A phenylalanine sits in a loop of the target, a lipocalin family protein from Flavobacteriia, with an aspartate beside it and further polar loops nearby. Facing this site is a helical minibinder of 76 residues. All the structures and binding effects described here are computed predictions, and none has been measured.

Target: MKSAKLKSLKRLTRILGLSVFLFLVACEEDPINVDDRTQWLGAWVCNETSGDFAPQSYTITVYEGVQLDEITITGLHNEGTSWTIDANVYNRQLQIPSQTVDGLTISGSGSINSTGEQVNMTFTFNDGTGADNVVAYWTR

Starting binder: SREEELEETEEQIEAVMKAMRAVRLEIKRLIKEAEASGDEEEKEELEEQIDALKEELAPLDARYQALLAREARLQQ

A model of the two together, with the target as the first chain:
Amino acid sequence: MKSAKLKSLKRLTRILGLSVFLFLVACEEDPINVDDRTQWLGAWVCNETSGDFAPQSYTITVYEGVQLDEITITGLHNEGTSWTIDANVYNRQLQIPSQTVDGLTISGSGSINSTGEQVNMTFTFNDGTGADNVVAYWTR
Amino acid sequence: SREEELEETEEQIEAVMKAMRAVRLEIKRLIKEAEASGDEEEKEELEEQIDALKEELAPLDARYQALLAREARLQQ
């Protein structure tokens, strides 16, 4: 059957793509080998200064993720303590890769200041009713 | 009992989250209406309604945070 052979080819293509990705990681100084997460961890007050619901302030919590460059952020956009997203950190930079969690889509970027006391970020949030482009800062 | 208090607290958390979501959805509706309006007086009136709804979120958020703290204590 053609579908069985097509599935085999798709698996081979994914394996080859993964191998190319691994070569690139192994050949450079890779952020994955650097753990910059400590300065980001813990509770913060997130203050939205621009966006559909700004001004608003709420607590978010940052935890270590699985990989050395990965954190999780709980409660961003004041979506509740059960809403947790993944982000990557390197040096003092934060990236929220585009992701959909419980039907809510988010992406963004930001930075932490040199003292680790303030984060400045922007993100785009979409719950299906249109994009909300948010400017925020975190303090603690 | 502690289990009964936890279940009640979790139900109250769900209720306040639904209330907050309802207010946020109304805010989004009014923002879209204001963006579509060509009448500056209508825009100002809609923005006042939006601000009033944002003020309603503050006590809901305060209740939500209090319930989360209660839940954390009960889980210890």
């Amino acid at each position: 059957m053609k579908s069985a052979k097509l599935k085999s080819l798709k698996r081979l293509t994914r394996i080859l793509g993964l191998s190319v990705f691994l070569f690139l990681v192994a050949c450079e100084e890779d952020p994955i080998n650097v753990d910059d997460r400590t300065q980001w961890l813990g509770a913060w007050v997130c203050n939205e200064t621009s966006g559909d619901f700004a001004p608003q302030s709420y607590t978010i919590t940052v935890y270590e993720g699985v990989q050395l460059d990965e954190i999780t952020i709980t409660g961003l956009h004041n979506e509740g303590t059960s809403w947790t997203i993944d982000a990557n950190v390197y040096n003092r930079q934060l990236q929220i890769p585009s992701q959909t969690v419980d039907g809510l889509t988010i992406s963004g970027s930001g930075s932490i200041n040199s003292t680790g006391e303030q984060v400045n970020m922007t993100f785009t949030f979409n719950d299906g009713t249109g994009a909300d482009n948010v400017v925020a800062y975190w303090t603690r | 009992s502690r289990e009964e208090e936890l279940e009640e607290t979790e139900e109250q958390i769900e209720a306040v989250m639904k209330a907050m979501r309802a207010v946020r959805l109304e805010i989004k509706r009014l923002i879209k209406e204001a963006e579509a309006s060509g009448d500056e007086e209508e825009k100002e009136e809609l923005e006042e309604q939006i601000d009033a709804l944002k003020e309603e979120l503050a006590p809901l958020d305060a209740r939500y945070q209090a319930l989360l703290a209660r839940e954390a204590r009960l889980q210890q």

Each candidate mutates the template, meaning the best binder so far, and is compared with it.

On the binder's first helix, Met17 grazes the target's Glu79 and Gly80, and Ile27 rests on its Phe53. Lys28 lies against the target's Asp52, Phe53 and Thr129, forming a salt bridge with Asp52 and a hydrogen bond to the Gly130 backbone. How does Met17Arg/Ile27Val/Lys28Met affect the bound state? It is predicted to be greatly destabilised, with no reliable pose. Losing the lysine's charge may matter, but the mutations cannot be separated.

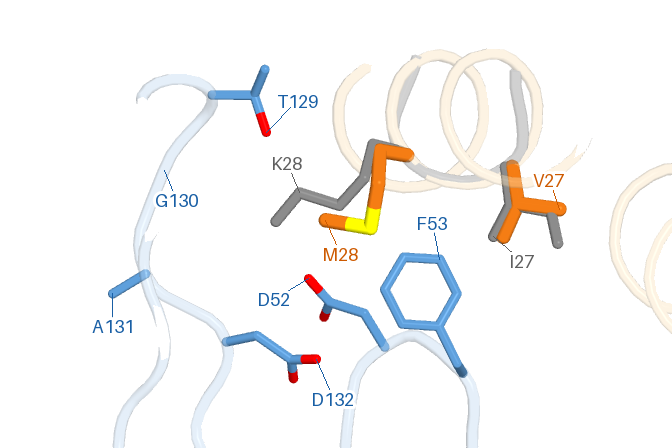
Lys28Met and Ile27Val on the template's pose near target Asp52 and Phe53, with old side chains gray, new ones orange and target residues blue. In every panel, a dashed line is a polar contact in that particular model; the text follows the consensus of the predictions, so the two can differ.

The binder's Arg24, also on the first helix, touches the target's Phe53, hydrogen-bonds to His77 and pairs with Glu79. Does Arg24Lys affect binding? It doesn't appear to in the prediction, and the template stays. Lysine keeps only the Phe53 contact, and the binder's Lys32 loses its bond to the target's Thr129 backbone, so these polar links seem dispensable.

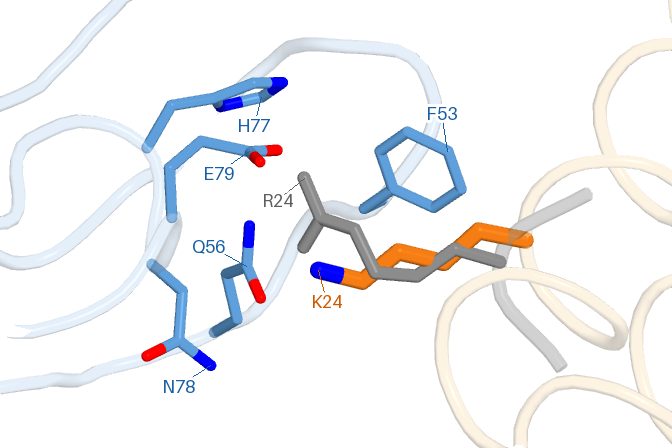
Arg24Lys beside target Phe53, His77 and Glu79.

Does Lys28Glu, which replaces the salt-bridge partner of the target's Asp52, bind less well than the template? Yes, far less well in the model, which finds no convincing placement. A carboxylate here probably repels Asp52 and cannot donate a hydrogen bond to Gly130.

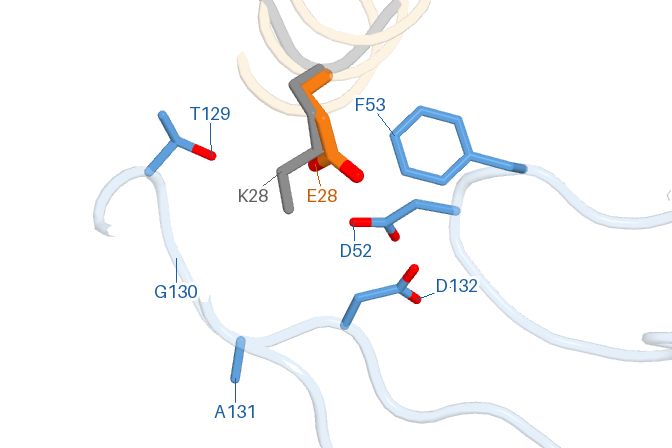
Lys28Glu on the template's pose near target Asp52 and Gly130.

Binder residues Lys28 and Lys32 both reach the target's Thr129 loop. Is binding preserved in Lys28Val/Lys32Pro? No, predicted binding falls sharply and the pose is uncertain. Valine cannot make the salt bridge and proline tends to disrupt helices, so either could be responsible.

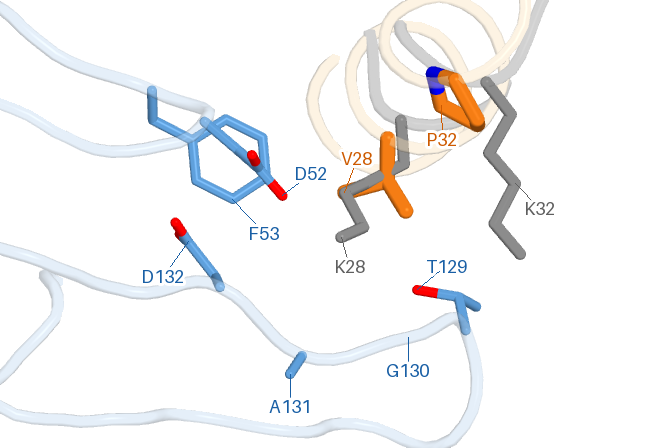
Lys28Val/Lys32Pro on the template's pose near target Asp52 and Thr129.

The binder's Leu25, on the first helix, brushes the target's Asp127 and Thr129, while Leu68, on the second, leans on Thr81. What does Leu25Trp/Leu68Met do to the bound state? It is strongly destabilised in the prediction, leaving no trustworthy pose. Tryptophan might crowd the loop, though the modest original contacts do not explain so large a loss.

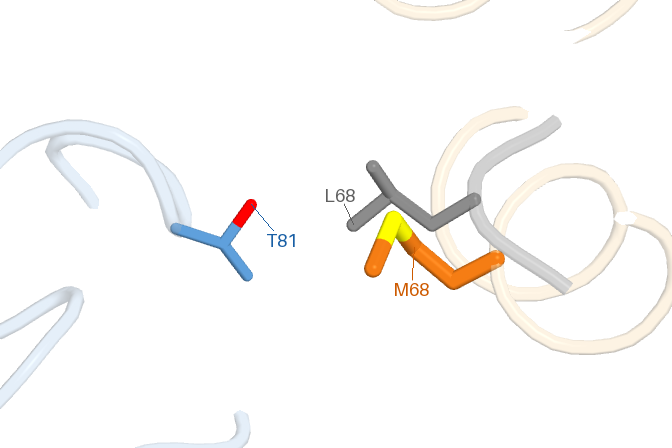
Leu68Met beside target Thr81.

The binder's Lys54, on the second helix, hydrogen-bonds to the backbone of the target's Asp52 and Ala54 and, like Ile27, touches Phe53. Does Ile27Met/Lys54Ala affect binding? It seems to: predicted binding weakens greatly, and no clear pose emerges. Alanine's side chain cannot make those bonds, although the methionine may contribute too.

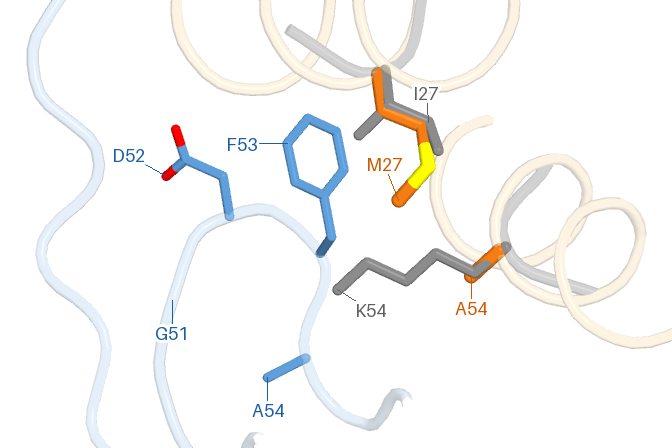
Lys54Ala and Ile27Met on the template's pose near target Asp52, Phe53 and Ala54.

Does Lys54Glu, changing only that backbone-binding lysine, bind less well than the template? Yes, it is predicted to be much weaker, without a dependable pose. The target loop's carbonyl oxygens likely need a hydrogen-bond donor, and glutamate offers negative charge instead.

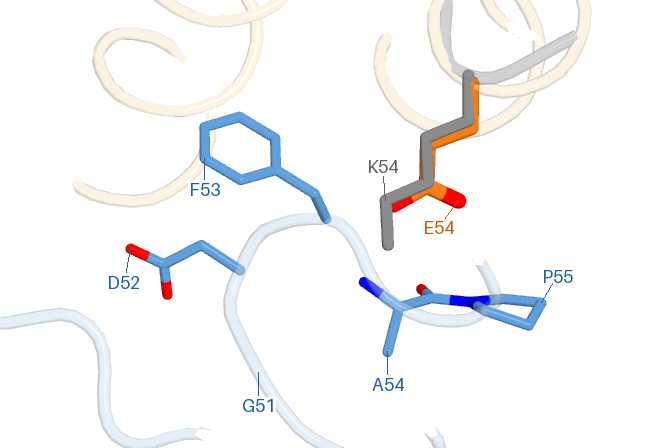
Lys54Glu on the template's pose near target Asp52 and Ala54.

The binder's Arg24 and Lys54 both touch the target's Phe53 while bonding to nearby loop residues. Is binding preserved in Arg24Trp/Lys54Ile? No, the computed loss is large and the placement unresolved. Hydrophobic bulk apparently cannot replace this pair of long, positive side chains.

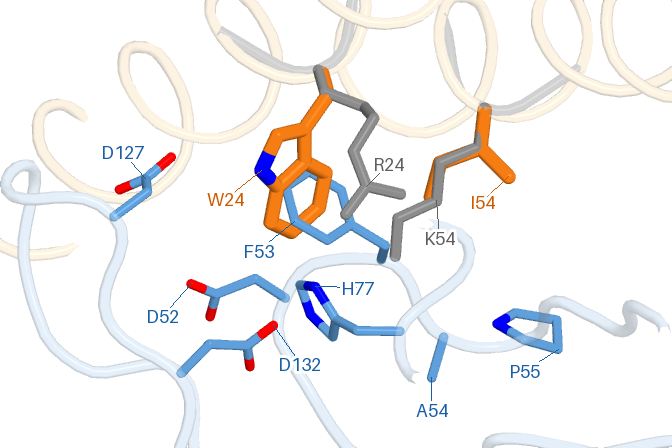
Arg24Trp/Lys54Ile on the template's pose near target Phe53, Ala54 and His77.

How would you describe the impact of Ile27Trp, at a binder position that contacts the target's Phe53? The modelled bound state is heavily destabilised, with no credible pose. The indole is probably too large for the space beside that ring.

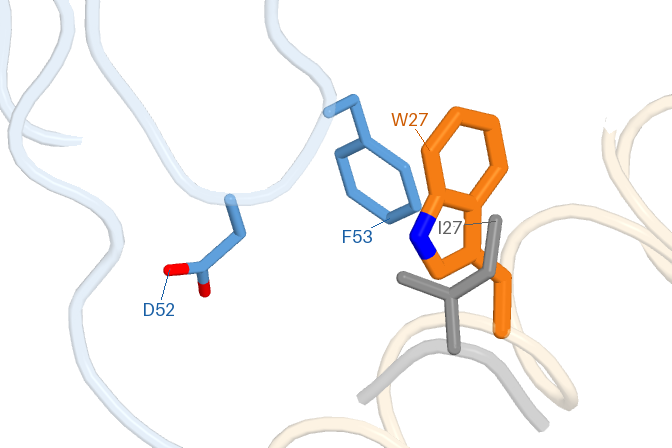
Ile27Trp beside target Asp52 and Phe53.

Does Arg24Glu, replacing the binder's link to the target's His77 and Glu79, affect binding? It seems to: predicted binding drops steeply and the binder finds no settled position. Since lysine is tolerated without those bonds, repulsion from the acidic surroundings is a likelier cause than the lost bonds themselves.

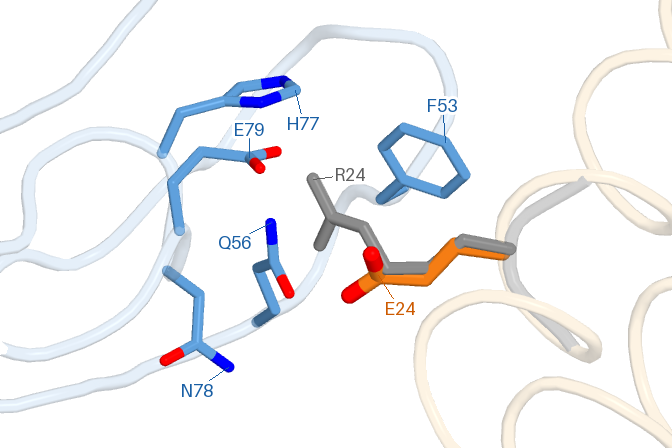
Arg24Glu on the template's pose near target His77 and Glu79.

The binder's Tyr64, on the second helix, lies against the target's Gly80 and hydrogen-bonds to the Thr81 backbone. Does Tyr64Leu bind less well than the template? No, it is predicted to bind far better, and it becomes the template. Leucine only skims the target's Asn78, and the binder's Leu68 leaves Thr81. The contacts do not explain the gain, though tyrosine's hydroxyl may have been an awkward fit.

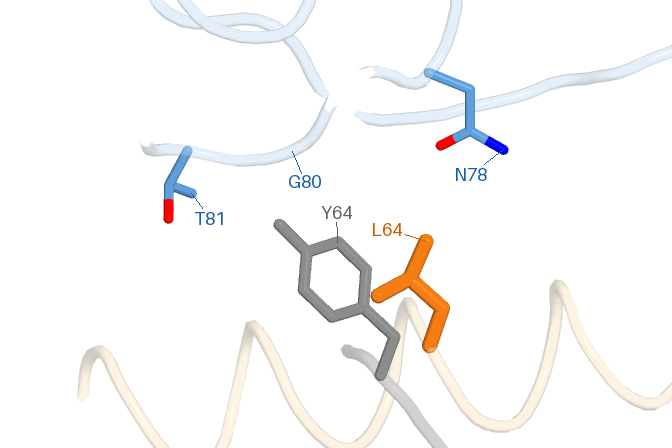
Tyr64Leu beside target Asn78, Gly80 and Thr81.

The binder's Arg29, on the first helix, has no lasting target contact, and Leu64 has only that light touch on Asn78. Is binding preserved in Arg29Ala/Leu64Phe? It is preserved and improved in the prediction, so both mutations carry forward. Phenylalanine settles against the target's Asn78 and Gly80, Ala29 stays out of contact, and Arg24 loses its bond to the target's His77 backbone. A ring without a hydroxyl may suit this loop, but its effect is not isolated.

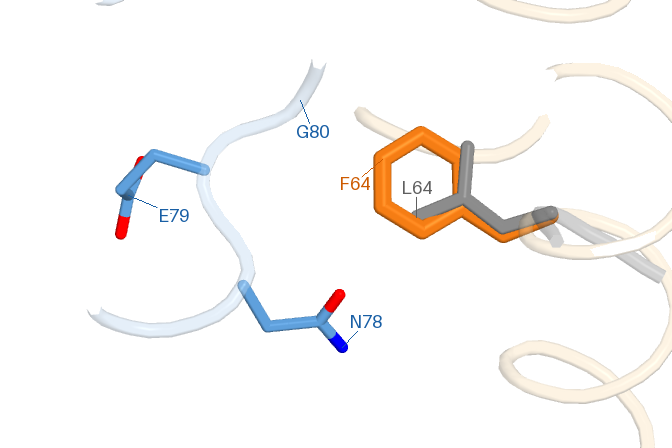
Leu64Phe beside target Asn78 and Gly80.

The binder's Lys28 pairs with the target's Asp52, Lys32 bonds to the Thr129 backbone, and Asp61, on the second helix, bonds to Asn78. How does Lys28Glu/Lys32Arg/Asp61Asn affect the bound state? It is predicted to be severely destabilised, with no reliable pose. Lys28Glu does similar harm alone, so this says little about the other mutations.

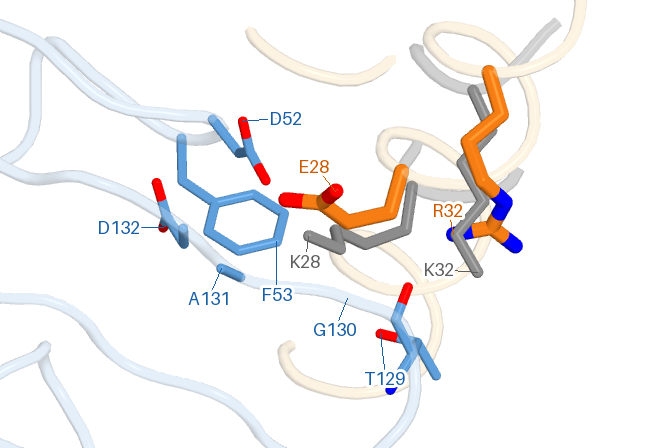
Lys28Glu and Lys32Arg on the template's pose near target Asp52 and Thr129.

Does Lys54Val, at the position bonding to the target's Asp52 and Ala54 backbone, affect binding? It seems to: computed binding is much weaker and the pose undetermined. Valine adds no negative charge, which suggests that losing the long, positive donor is damaging in itself.

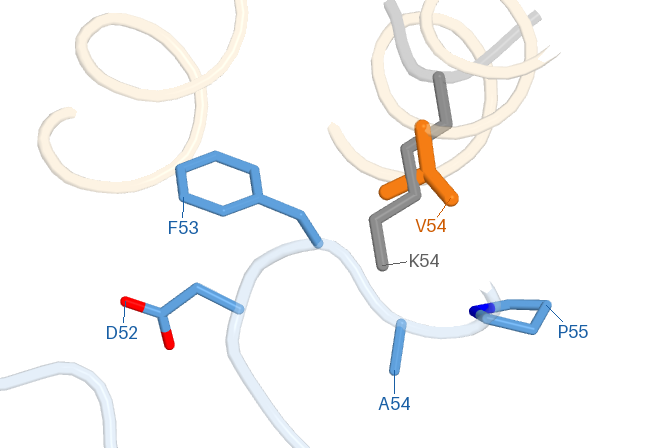
Lys54Val on the template's pose near target Asp52, Phe53 and Ala54.

The binder's Arg24 contacts the target's Phe53, His77 and Glu79, Lys54 holds the Phe53 loop, and Asp61 bonds to Asn78. Does Arg24Lys/Lys54Arg/Asp61Asn bind less well than the template? No, it is predicted to bind better and becomes the template. Lys24 keeps only Phe53. Arg54 bonds to the target's backbone at Gly51 as well as Asp52 and Ala54, and Asn61 keeps Asn78 while adding the Ser57 backbone. The binder's Leu57 now meets Phe53, while its Phe64 loses Gly80 and its Glu71 loses a bond to Thr81. Added backbone bonding plausibly helps, but no single mutation can be credited.

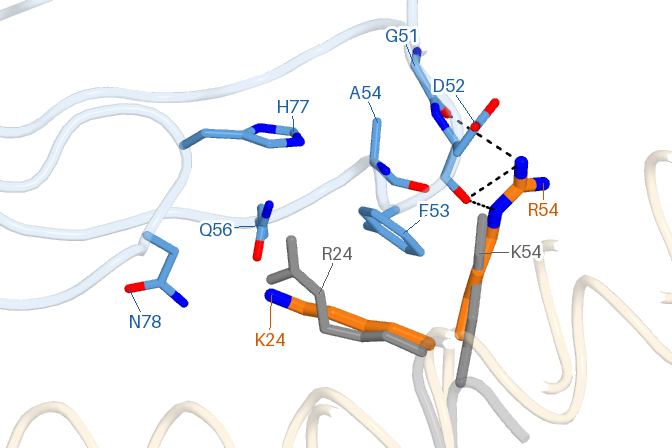
Lys54Arg and Arg24Lys near target Gly51, Asp52, Phe53 and Ala54.

The binder's Met17 grazes the target's Glu79, while Lys24 and Ile27 flank Phe53. Is binding preserved in Met17Asn/Lys24Leu/Ile27His? No, it is greatly reduced in the model, with no convincing pose. Removing a positive charge and putting a polar ring beside Phe53 could each be costly.

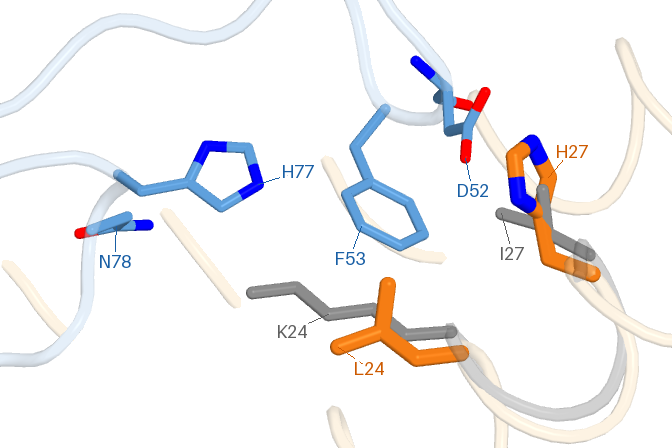
Lys24Leu and Ile27His on the template's pose near target Phe53 and His77.

The binder's Glu35, on the first helix, makes no persistent target contact. On the second, Leu57 touches the target's Phe53, and Asn61 bonds to Ser57 and Asn78. What does Glu35Asp/Leu57Tyr/Asn61Gln do to the bound state? The prediction is a large destabilisation and an uncertain placement. Tyrosine may crowd Phe53, or the longer glutamine may overshoot its partners.

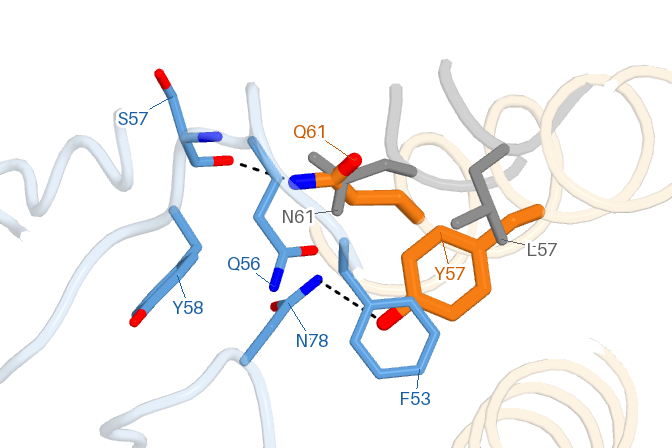
Asn61Gln and Leu57Tyr near target Phe53, Ser57 and Asn78.

Does Leu57Trp alone, beside the target's Phe53, affect binding? It seems to: predicted binding weakens greatly. Tryptophan keeps Phe53 and bonds to the target's Gln56, and the binder's Lys24 gains salt bridges to Glu79 and Asp127. However, Arg54 loses the target's Gly51 and Ala54 backbone, suggesting that the bulky ring disturbs a grip worth more than the new contacts.

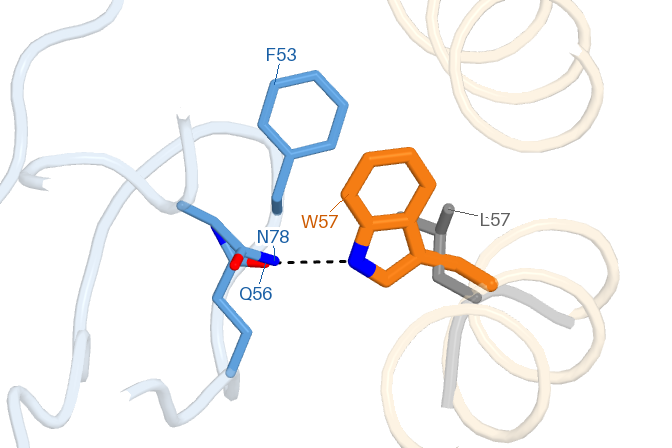
Leu57Trp beside target Phe53, Gln56 and Asn78.

On the binder's first helix, Lys24 touches the target's Phe53, Leu25 brushes Thr129 and Ile31 rests on Asp52. Does Lys24Pro/Leu25Val/Ile31Tyr bind less well than the template? Yes, far less well by prediction, with no dependable pose. A proline in mid-helix is a plausible cause, though it is not tested alone.

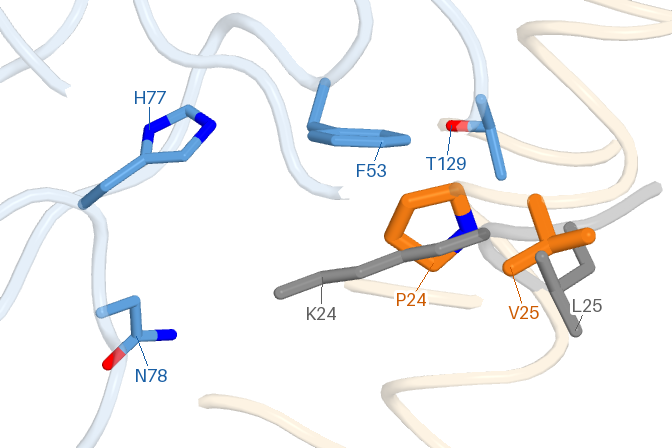
Lys24Pro and Leu25Val on the template's pose near target Phe53 and Thr129.

The best design overall carries Arg24Lys/Arg29Ala/Lys54Arg/Asp61Asn/Tyr64Phe. It is predicted to bind far better than the starting binder, with a confidently modelled interface.

Final binder: SREEELEETEEQIEAVMKAMRAVKLEIKALIKEAEASGDEEEKEELEEQIDALREELAPLNARFQALLAREARLQQ

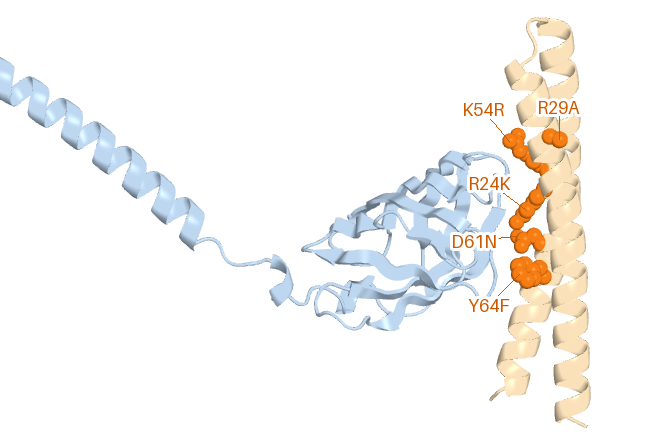
The final complex, with the target pale blue, the binder pale orange and side chains that differ from the start as orange spheres.

The predictions favor a binder that surrounds the target's Phe53 with moderately sized aliphatic side chains, Ile27 and Leu57, and the long stems of Lys24 and Lys28. They favor positive charge at binder positions 24, 28 and 54: lysine or arginine at 24, lysine at 28 to pair with the target's Asp52 and reach Gly130, and a long donor at 54 for the loop backbone, with arginine in the best design.

Near the target's Asn78, they favor phenylalanine or leucine over tyrosine at binder position 64, and the best design has asparagine at 61. Its interface is completed by Arg21 pairing with the target's Asp127, Ile31 against Asp52, and Gln65 contacting Tyr58 and Asn78. The predictions argue against glutamate at 24, 28 or 54, short nonpolar residues at 54, tryptophan at 27 or 57 and, less directly, proline in the first helix.